# Fitting a nanobody to a TNase-like domain

A tyrosine on a β-strand, offering both an aromatic face and a hydroxyl group, is the landmark of this binding site. The target is a TNase-like domain-containing protein from Bacteroidota, possibly just one domain of it, and the binder is a nanobody of 125 residues. All structures and binding outcomes here are computational estimates, and none has been measured.

Target sequence: MLAVWKWNNQQDSVNLKNETFTAKVIRIIDGDTMEVLYKNTPVKVRLAHIDCPEKRGSQPFGSNSKKALSDLCFGQDVVVYGEKYDRYHRLIATVRNNKKQIVNQEMIRQGMAWHFKKYSTDPIYASLELQARKNKIGLWKDPNPIPPWQWRKPKFRNALIR

Starting nanobody: QVQLQESGGGLVQPGGSLRLSCAASGFSIDDYTMGWFRQAPGKEREFVAASLWFIRKTNYADSVKGRFTISTDNAKNTVYLQMNSLNSGDTAVYYCAAAKGGSIRGFRPGNPNYWGQGTQVTVSS

Computed backbone of the complex, before any changes:
């Protein structure tokens, strides 16, 4: 009895790879990471195609990127397309807000994220980043911005500390 | 009242072309995986094509790749299926379908929330 009951309740754990769904945004973690509530289950979402300045380690614009993401989608019911999970069990996804804006793209357009070219060849994201750079929007106001993937390297941060 | 209304079916010669239309009312196609299925007499309903517009992804059955194109006009809330190089194996009733959620790569007859009434396509020599 208990084993059958537990087996049936295991269905609350969902696999959202290659799935489209609606969920409420319940927490903003940083500029490219949020938590959504899907059928009473919290799901960590990592925005596909983009990489935001690191809030941890105090990278410039990290807090600005978090605020921009919050303004775009916090508390809303959003449409999510999940591509896959990463090694941290976050759903790599594209998110559309209640204004029908693609949140991933808006973060680039506002100069709050980089196009993550290591993992994305999408020409729309490349073009949006180029426009934000040209117009010195957001993080592009810095003439020598450091990409988040470079900021994360311990060797780079150790050199800056000197 | 949710409704999907297909049109554009008919009789066509082998090698010919048709364009099917599916007008949606009662919901926005922006929020759905839109697709086409077909059913020949005595056969199970089979997947033809699907589109998820906001991520710009499409998927096709192998039997129609390169010949059929799914597209949308979001301003008219309408989905199309352009069918080229038609052959006798394409004779079927074609159904428009909408699913809120689910996978574009695994779009199956059990996924749609809504179905159209169907439009007959007949390819005759």
């Amino acid at each position: 009895m208990l084993a059958v009951w537990k087996w049936n309740n295991q269905q609350d754990s969902v696999n959202l790879k290659n799935e489209t769904f609606t969920a409420k945004v319940i927490r903003i973690i940083d500029g490219d990471t949020m938590e959504v509530l899907y059928k009473n289950t919290p799901v960590k979402v990592r925005l596909a195609h983009i990489d935001c300045p690191e809030k941890r380690g105090s990278q410039p614009f990290g807090s600005n990127s978090k605020k921009a993401l919050s303004d775009l989608c916090f508390g809303q019911d959003v449409v999510v397309y999940g591509e896959k999970y990463d090694r941290y069990h976050r759903l790599i996804a594209t998110v559309r807000n209640n204004k029908k804006q693609i949140v991933n793209q808006e973060m680039i357009r506002q100069g709050m994220a980089w196009h993550f070219k290591k993992y994305s060849t999408d020409p729309i994201y490349a073009s949006l980043e180029l426009q934000a750079r040209k117009n010195k929007i957001g993080l592009w106001k810095d003439p020598n911005p450091i990409p988040p993937w470079q900021w994360r390297k311990p060797k780079f941060r150790n050199a800056l500390i000197r | 009242q949710v409704q999907l209304q297909e049109s554009g079916g008919g009789l066509v010669q082998p090698g010919g072309s048709l364009r099917l239309s599916c007008a949606a009312s009662g919901f926005s196609i922006d929020d759905y995986t839109m697709g086409w299925f077909r059913q020949a007499p005595g056969k199970e309903r089979e997947f033809v094509a699907a589109s998820l517009w906001f991520i710009r992804k499409t998927n096709y059955a192998d039997s129609v790749k390169g010949r059929f194109t799914i597209s949308t006009d979001n301003a008219k809330n309408t989905v199309y299926l352009q069918m080229n190089s038609l052959n006798s194996g394409d004779t079927a009733v074609y159904y428009c379908a909408a699913a809120k959620g689910g996978s574009i790569r695994g779009f199956r007859p059990g996924n749609p929330n809504y179905w159209g009434q169907g439009t007959q396509v007949t390819v005759s020599s």

Numbering runs sequentially along each chain rather than by an antibody scheme. The landmark is the target's Tyr81, and the nanobody's CDR2 rests on it through Leu52, Phe54, Ile55 and Lys57. Nearby, CDR1 meets the target's Arg96, while CDR3 hydrogen-bonds to the backbone of its Asn18 and Thr20.

Each step applies one or more swaps to the best design so far, called the template, and is compared with it.

## 1. I55N

With I55N in CDR2, predicted affinity is far lower. Ile55 packs against the target's Tyr81 and Thr94, whereas the asparagine variant cannot be placed on the target with confidence. A polar amide is probably a poor substitute for hydrocarbon here. The starting design remains the template.

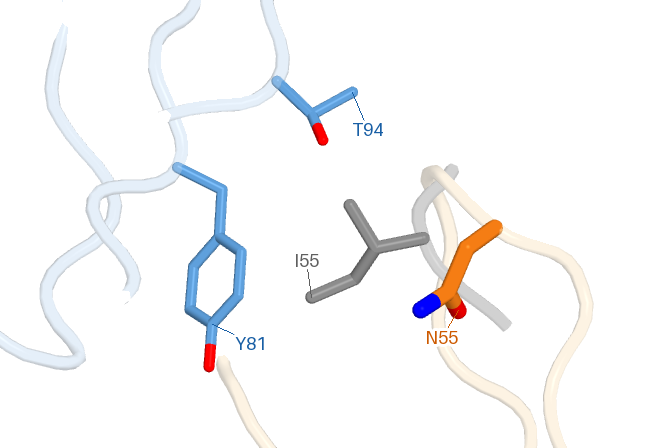
I55N beside the target's Tyr81 and Thr94, with the old side chain in gray, the new one in orange and target residues in blue. Throughout, dashed lines are the polar contacts of just the one model drawn; a bond that most other predictions lack is treated as absent in the text.

## 2. F54L

F54L, next door, gives much lower predicted affinity and is dropped. Phe54 spans the target's Val79, Tyr81, Thr94, Arg96 and Ile102, but with leucine no reliable binding arrangement emerges. Both residues are hydrophobic, so the ring's breadth and flatness seem to matter.

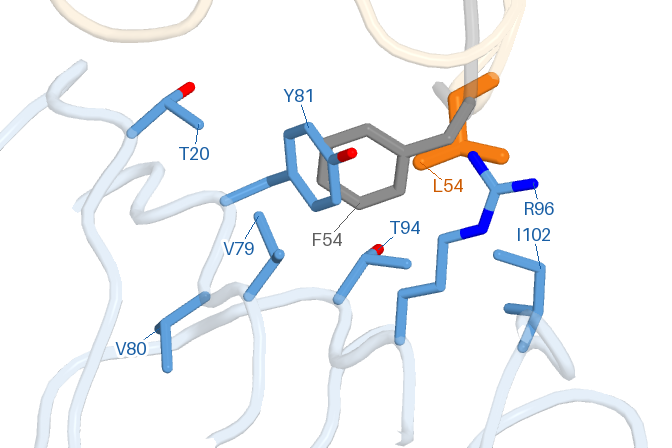
F54L among target residues including Val79, Tyr81, Thr94, Arg96 and Ile102.

## 3. K57R

Predicted affinity is essentially unchanged by K57R in CDR2. Lysine lies against the target's Tyr81, while arginine instead forms a salt bridge with its Glu83. The two interactions may be worth about the same, and the template keeps lysine.

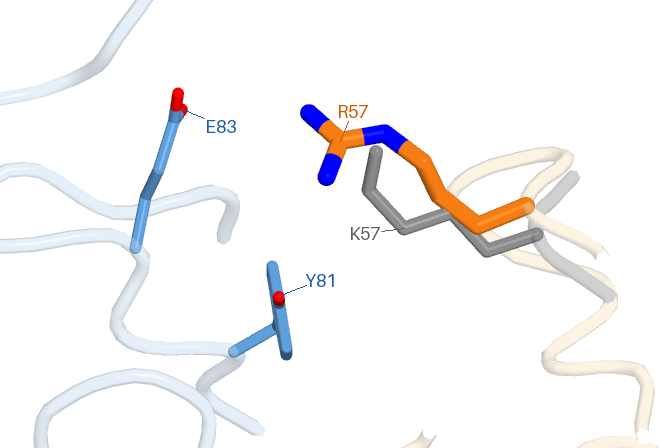
K57R with the target's Tyr81 and Glu83.

## 4. I55L

The swap I55L lowers predicted affinity. Isoleucine's packing on the target's Tyr81 and Thr94 gives way to an uncertain placement of the nanobody. Leucine is the same size but branches one carbon farther from the backbone, which suggests that shape counts here. Ile55 stays.

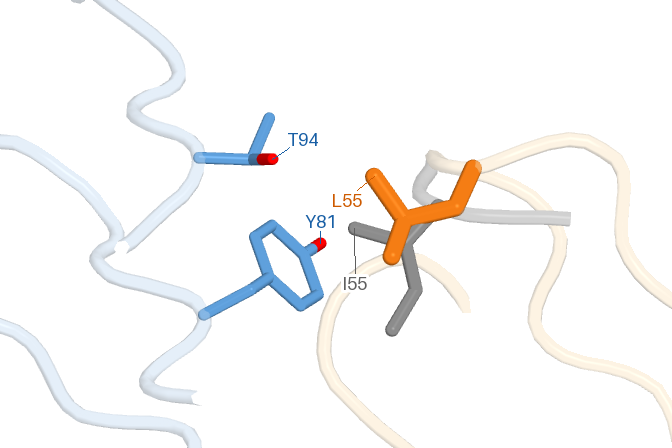
I55L next to the target's Tyr81 and Thr94.

## 5. D31A

With D31A in CDR1, predicted affinity is far higher. Asp31 forms a salt bridge with the target's Arg96, whereas alanine packs against both that arginine and Val79. The nanobody's Asp30 takes over the bridge in place of its backbone hydrogen bond to Arg96, although its Arg56 loses a salt bridge to the target's Asp122.

A methyl group probably suits the spot beside Val79 better than a carboxylate, especially when a neighbour can pair with the arginine. This variant becomes the template.

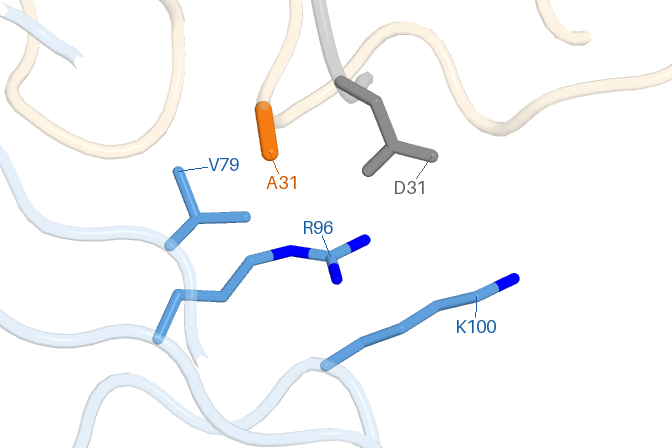
D31A with the target's Val79, Arg96 and Lys100.

## 6. I55F

Predicted affinity falls steeply with I55F. The ring keeps isoleucine's contacts with the target's Tyr81 and Thr94 and extends to Val79 and Arg96. The nanobody's Ala31 loses those latter residues, however, and its Ser28 loses a hydrogen bond to the target's Lys100.

New contacts from the nanobody's Phe54 to Lys100 and its Ser103 to the target's Glu19 do not compensate. The bulky ring may be pushing CDR1 out of place, and the swap is discarded.

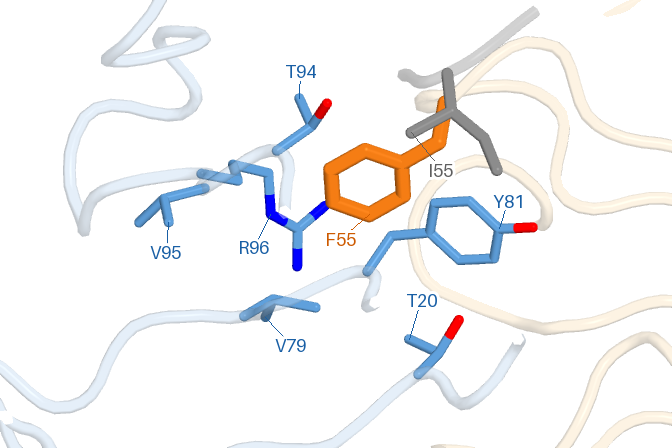
I55F among target residues including Val79, Tyr81, Thr94 and Arg96.

## 7. G102H

In CDR3, G102H leaves predicted affinity much lower. Gly102 makes a backbone-to-backbone hydrogen bond with the target's Thr20, while histidine only grazes Glu19 and Thr20, although the nanobody's Ser103 now packs against the target's Asn18. Having no side chain probably lets glycine bring the loop close to the strand. The template keeps it.

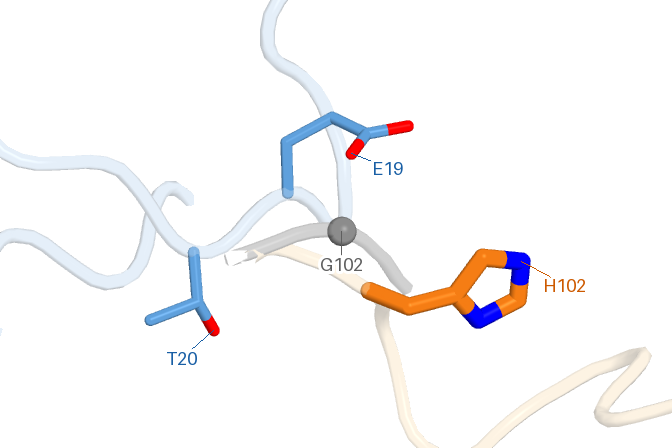
G102H alongside the target's Glu19 and Thr20.

## 8. S28W

Making the CDR1 swap S28W results in lower predicted affinity. Serine both touches the target's Lys100 and hydrogen-bonds to it, while tryptophan retains only the packing. The extra surface apparently cannot replace the polar contact, so serine stays.

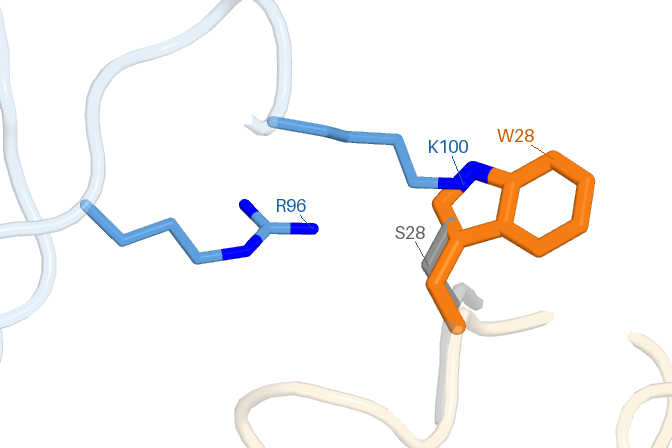
S28W near the target's Arg96 and Lys100.

## 9. I55V

I55V raises predicted affinity. Valine packs against the target's Tyr81 and Thr94 just as isoleucine does, so the contacts alone do not explain the gain. Both branch at the β-carbon, unlike asparagine, leucine and phenylalanine, and the smaller valine may fit a tight space more easily. Val55 joins the template.

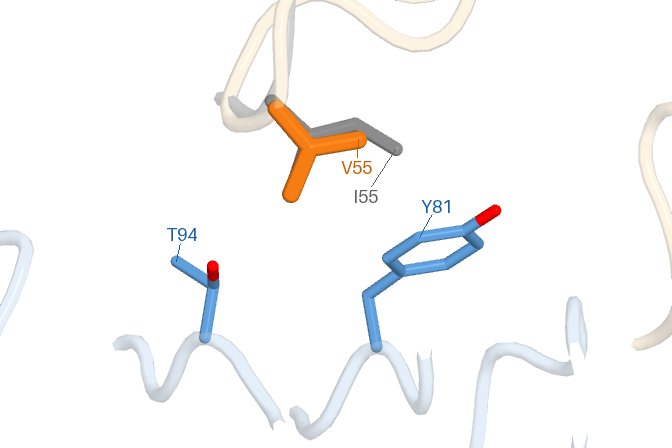
I55V against the target's Tyr81 and Thr94.

## 10. S103D, I104P and P112I

Three CDR3 swaps, S103D, I104P and P112I, together give higher predicted affinity. Ser103 hydrogen-bonds to the backbone of the target's Asn18, whereas aspartate packs against Asn18 and Tyr81 and hydrogen-bonds to the tyrosine, whose hydroxyl suits a carboxylate. Proline at 104 gives up isoleucine's faint touch on Asn18, and neither residue at 112 makes lasting target contact.

Elsewhere, the nanobody's Trp53 reaches the target's Ile102, its Arg56 regains the bridge to Asp122, and its Gly102 adds a backbone hydrogen bond to Glu19. No one swap can be credited, and all three enter the template.

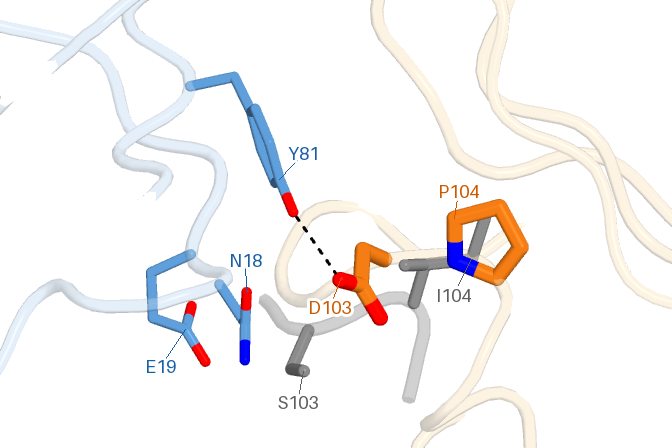
S103D and I104P with the target's Asn18, Glu19 and Tyr81.

## 11. S28L, R56V and G101A

Combining S28L, R56V and G101A, one in each CDR, makes predicted affinity far lower. In the template, Ser28 hydrogen-bonds to the target's Lys100, Arg56 pairs with Asp122 and packs on the helix residue Ile124, and Gly101 brushes Glu19 and Thr20. The variant has no dependable modelled position. Removing the hydroxyl and the charge could both hurt, but their effects cannot be separated, and none of the swaps is kept.

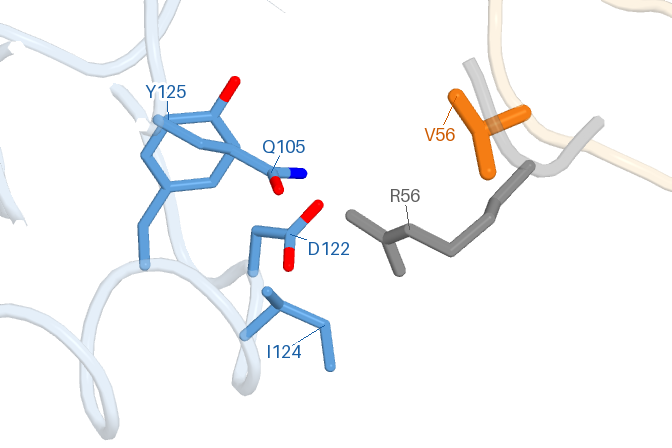
R56V, with the variant laid onto the template's pose, near the target's Gln105, Asp122, Ile124 and Tyr125.

## 12. L52F

Predicted affinity is sharply lower after L52F in CDR2. Either side chain packs against the target's Tyr81, but with phenylalanine the nanobody's Lys57 leaves that tyrosine, its Arg56 loses Asp122, and its Gly102 loses the bond to Glu19. The larger ring seems to unsettle the surrounding fit. Leu52 is retained.

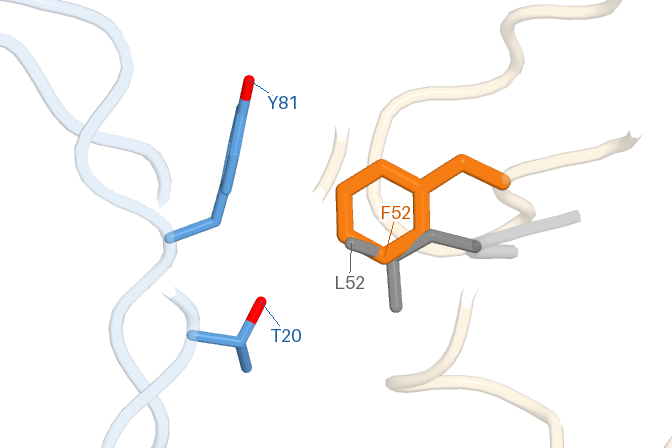
L52F with the target's Thr20 and Tyr81.

## 13. G102F

G102F in CDR3 brings a large drop in predicted affinity. Glycine's backbone hydrogen bonds to the target's Glu19 and Thr20 disappear, and phenylalanine finds no stable contact. As with histidine, a bulky side chain probably keeps the loop from meeting the strand. The template is unchanged.

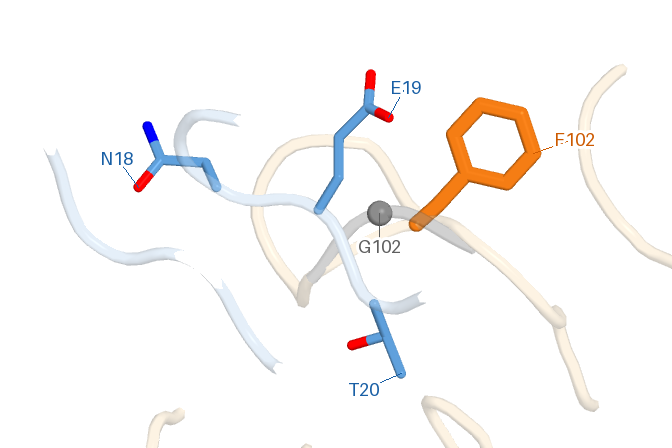
G102F near the target's Asn18, Glu19 and Thr20.

## 14. D103L

With D103L in CDR3, predicted affinity is much lower. Aspartate packs on the target's Asn18 and Tyr81 and hydrogen-bonds to the latter, while leucine scarcely reaches either. The nanobody also loses the contacts from its Ser28 to Lys100, its Trp53 to Ile102 and its Gly102 to Glu19.

Serine and aspartate each make a hydrogen bond here, so a small polar group probably helps anchor the loop. Asp103 stays.

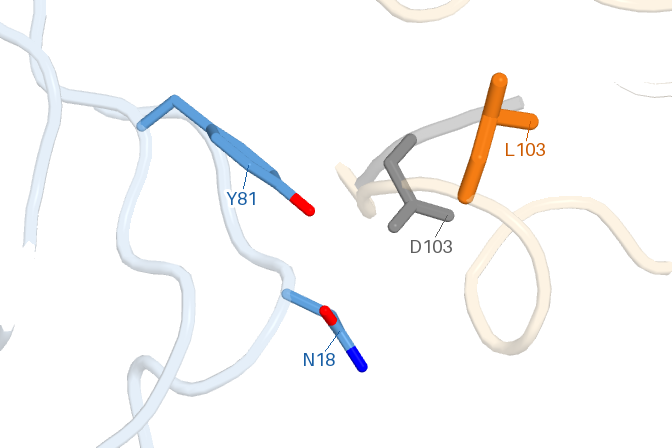
D103L beside the target's Asn18 and Tyr81.

## 15. F54G, R56S and G101D

The combination of F54G and R56S in CDR2 with G101D in CDR3 has far lower predicted affinity. It removes Phe54's broad packing and Arg56's hold on the target's Asp122 and Ile124, and puts an acid where Gly101 skims Glu19 and Thr20. No convincing complex results. Given step 2, losing the ring may be enough, though the swaps are not isolated here. All are discarded.

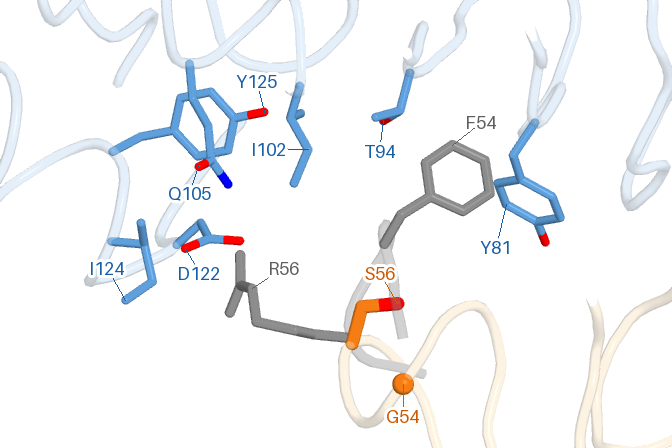
F54G and R56S, with the variant laid onto the template's pose, near target residues including Tyr81, Thr94, Ile102, Asp122 and Ile124.

## 16. A31D

A31D restores the original CDR1 residue, and predicted affinity is lower. Alanine's packing on the target's Val79 and Arg96 is exchanged for a salt bridge to Arg96. The nanobody's Asp30 moves its own bridge to Lys100 and holds Arg96 through a backbone hydrogen bond, while its Trp53 loses the target's Ile102. As in step 5, nonpolar packing seems worth more here than charge, and Ala31 remains.

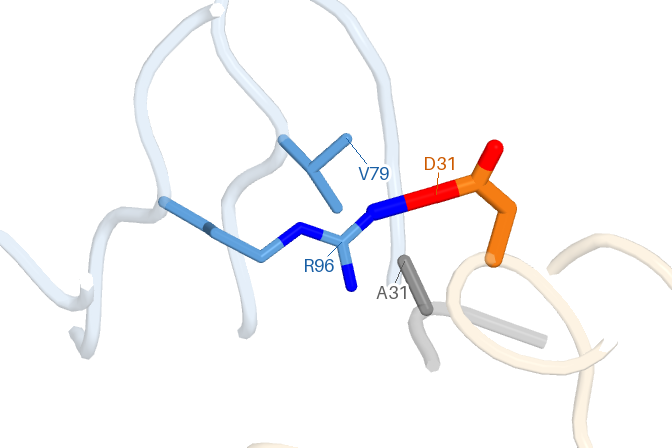
A31D with the target's Val79 and Arg96.

## The resulting design

The best design is the template from step 10, carrying D31A, I55V, S103D, I104P and P112I. Its predicted affinity is far higher than that of the starting nanobody, and its interface is modelled with confidence.

Final nanobody: QVQLQESGGGLVQPGGSLRLSCAASGFSIDAYTMGWFRQAPGKEREFVAASLWFVRKTNYADSVKGRFTISTDNAKNTVYLQMNSLNSGDTAVYYCAAAKGGDPRGFRPGNINYWGQGTQVTVSS

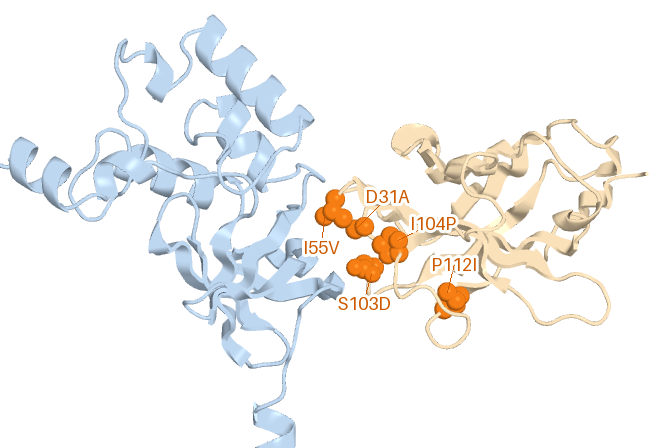
The whole final complex, with the target in pale blue, the nanobody in pale orange and the side chains that differ from the start as orange spheres.

## What this target wants

The predictions favor a closely fitted hydrophobic CDR2 over the target's Val79, Tyr81 and Thr94. On the nanobody, that means a broad aromatic ring at 54, a compact β-branched residue at 55 and leucine rather than phenylalanine at 52. Alanine at 31 extends this packing and leaves Asp30 to pair with the target's Arg96.

Around that core, the models favor glycine at nanobody position 102 for backbone hydrogen bonds, a small polar residue such as aspartate at 103, and serine at 28 facing the target's Lys100. Lysine and arginine serve about equally at 57. Arg56 pairs with the target's Asp122, though it is never tested alone.

The swaps to avoid, by these predictions, add bulk at nanobody positions 28, 52, 55 or 102, remove the ring at 54, put leucine at 55 or 103, or place asparagine at 55 or aspartate at 31.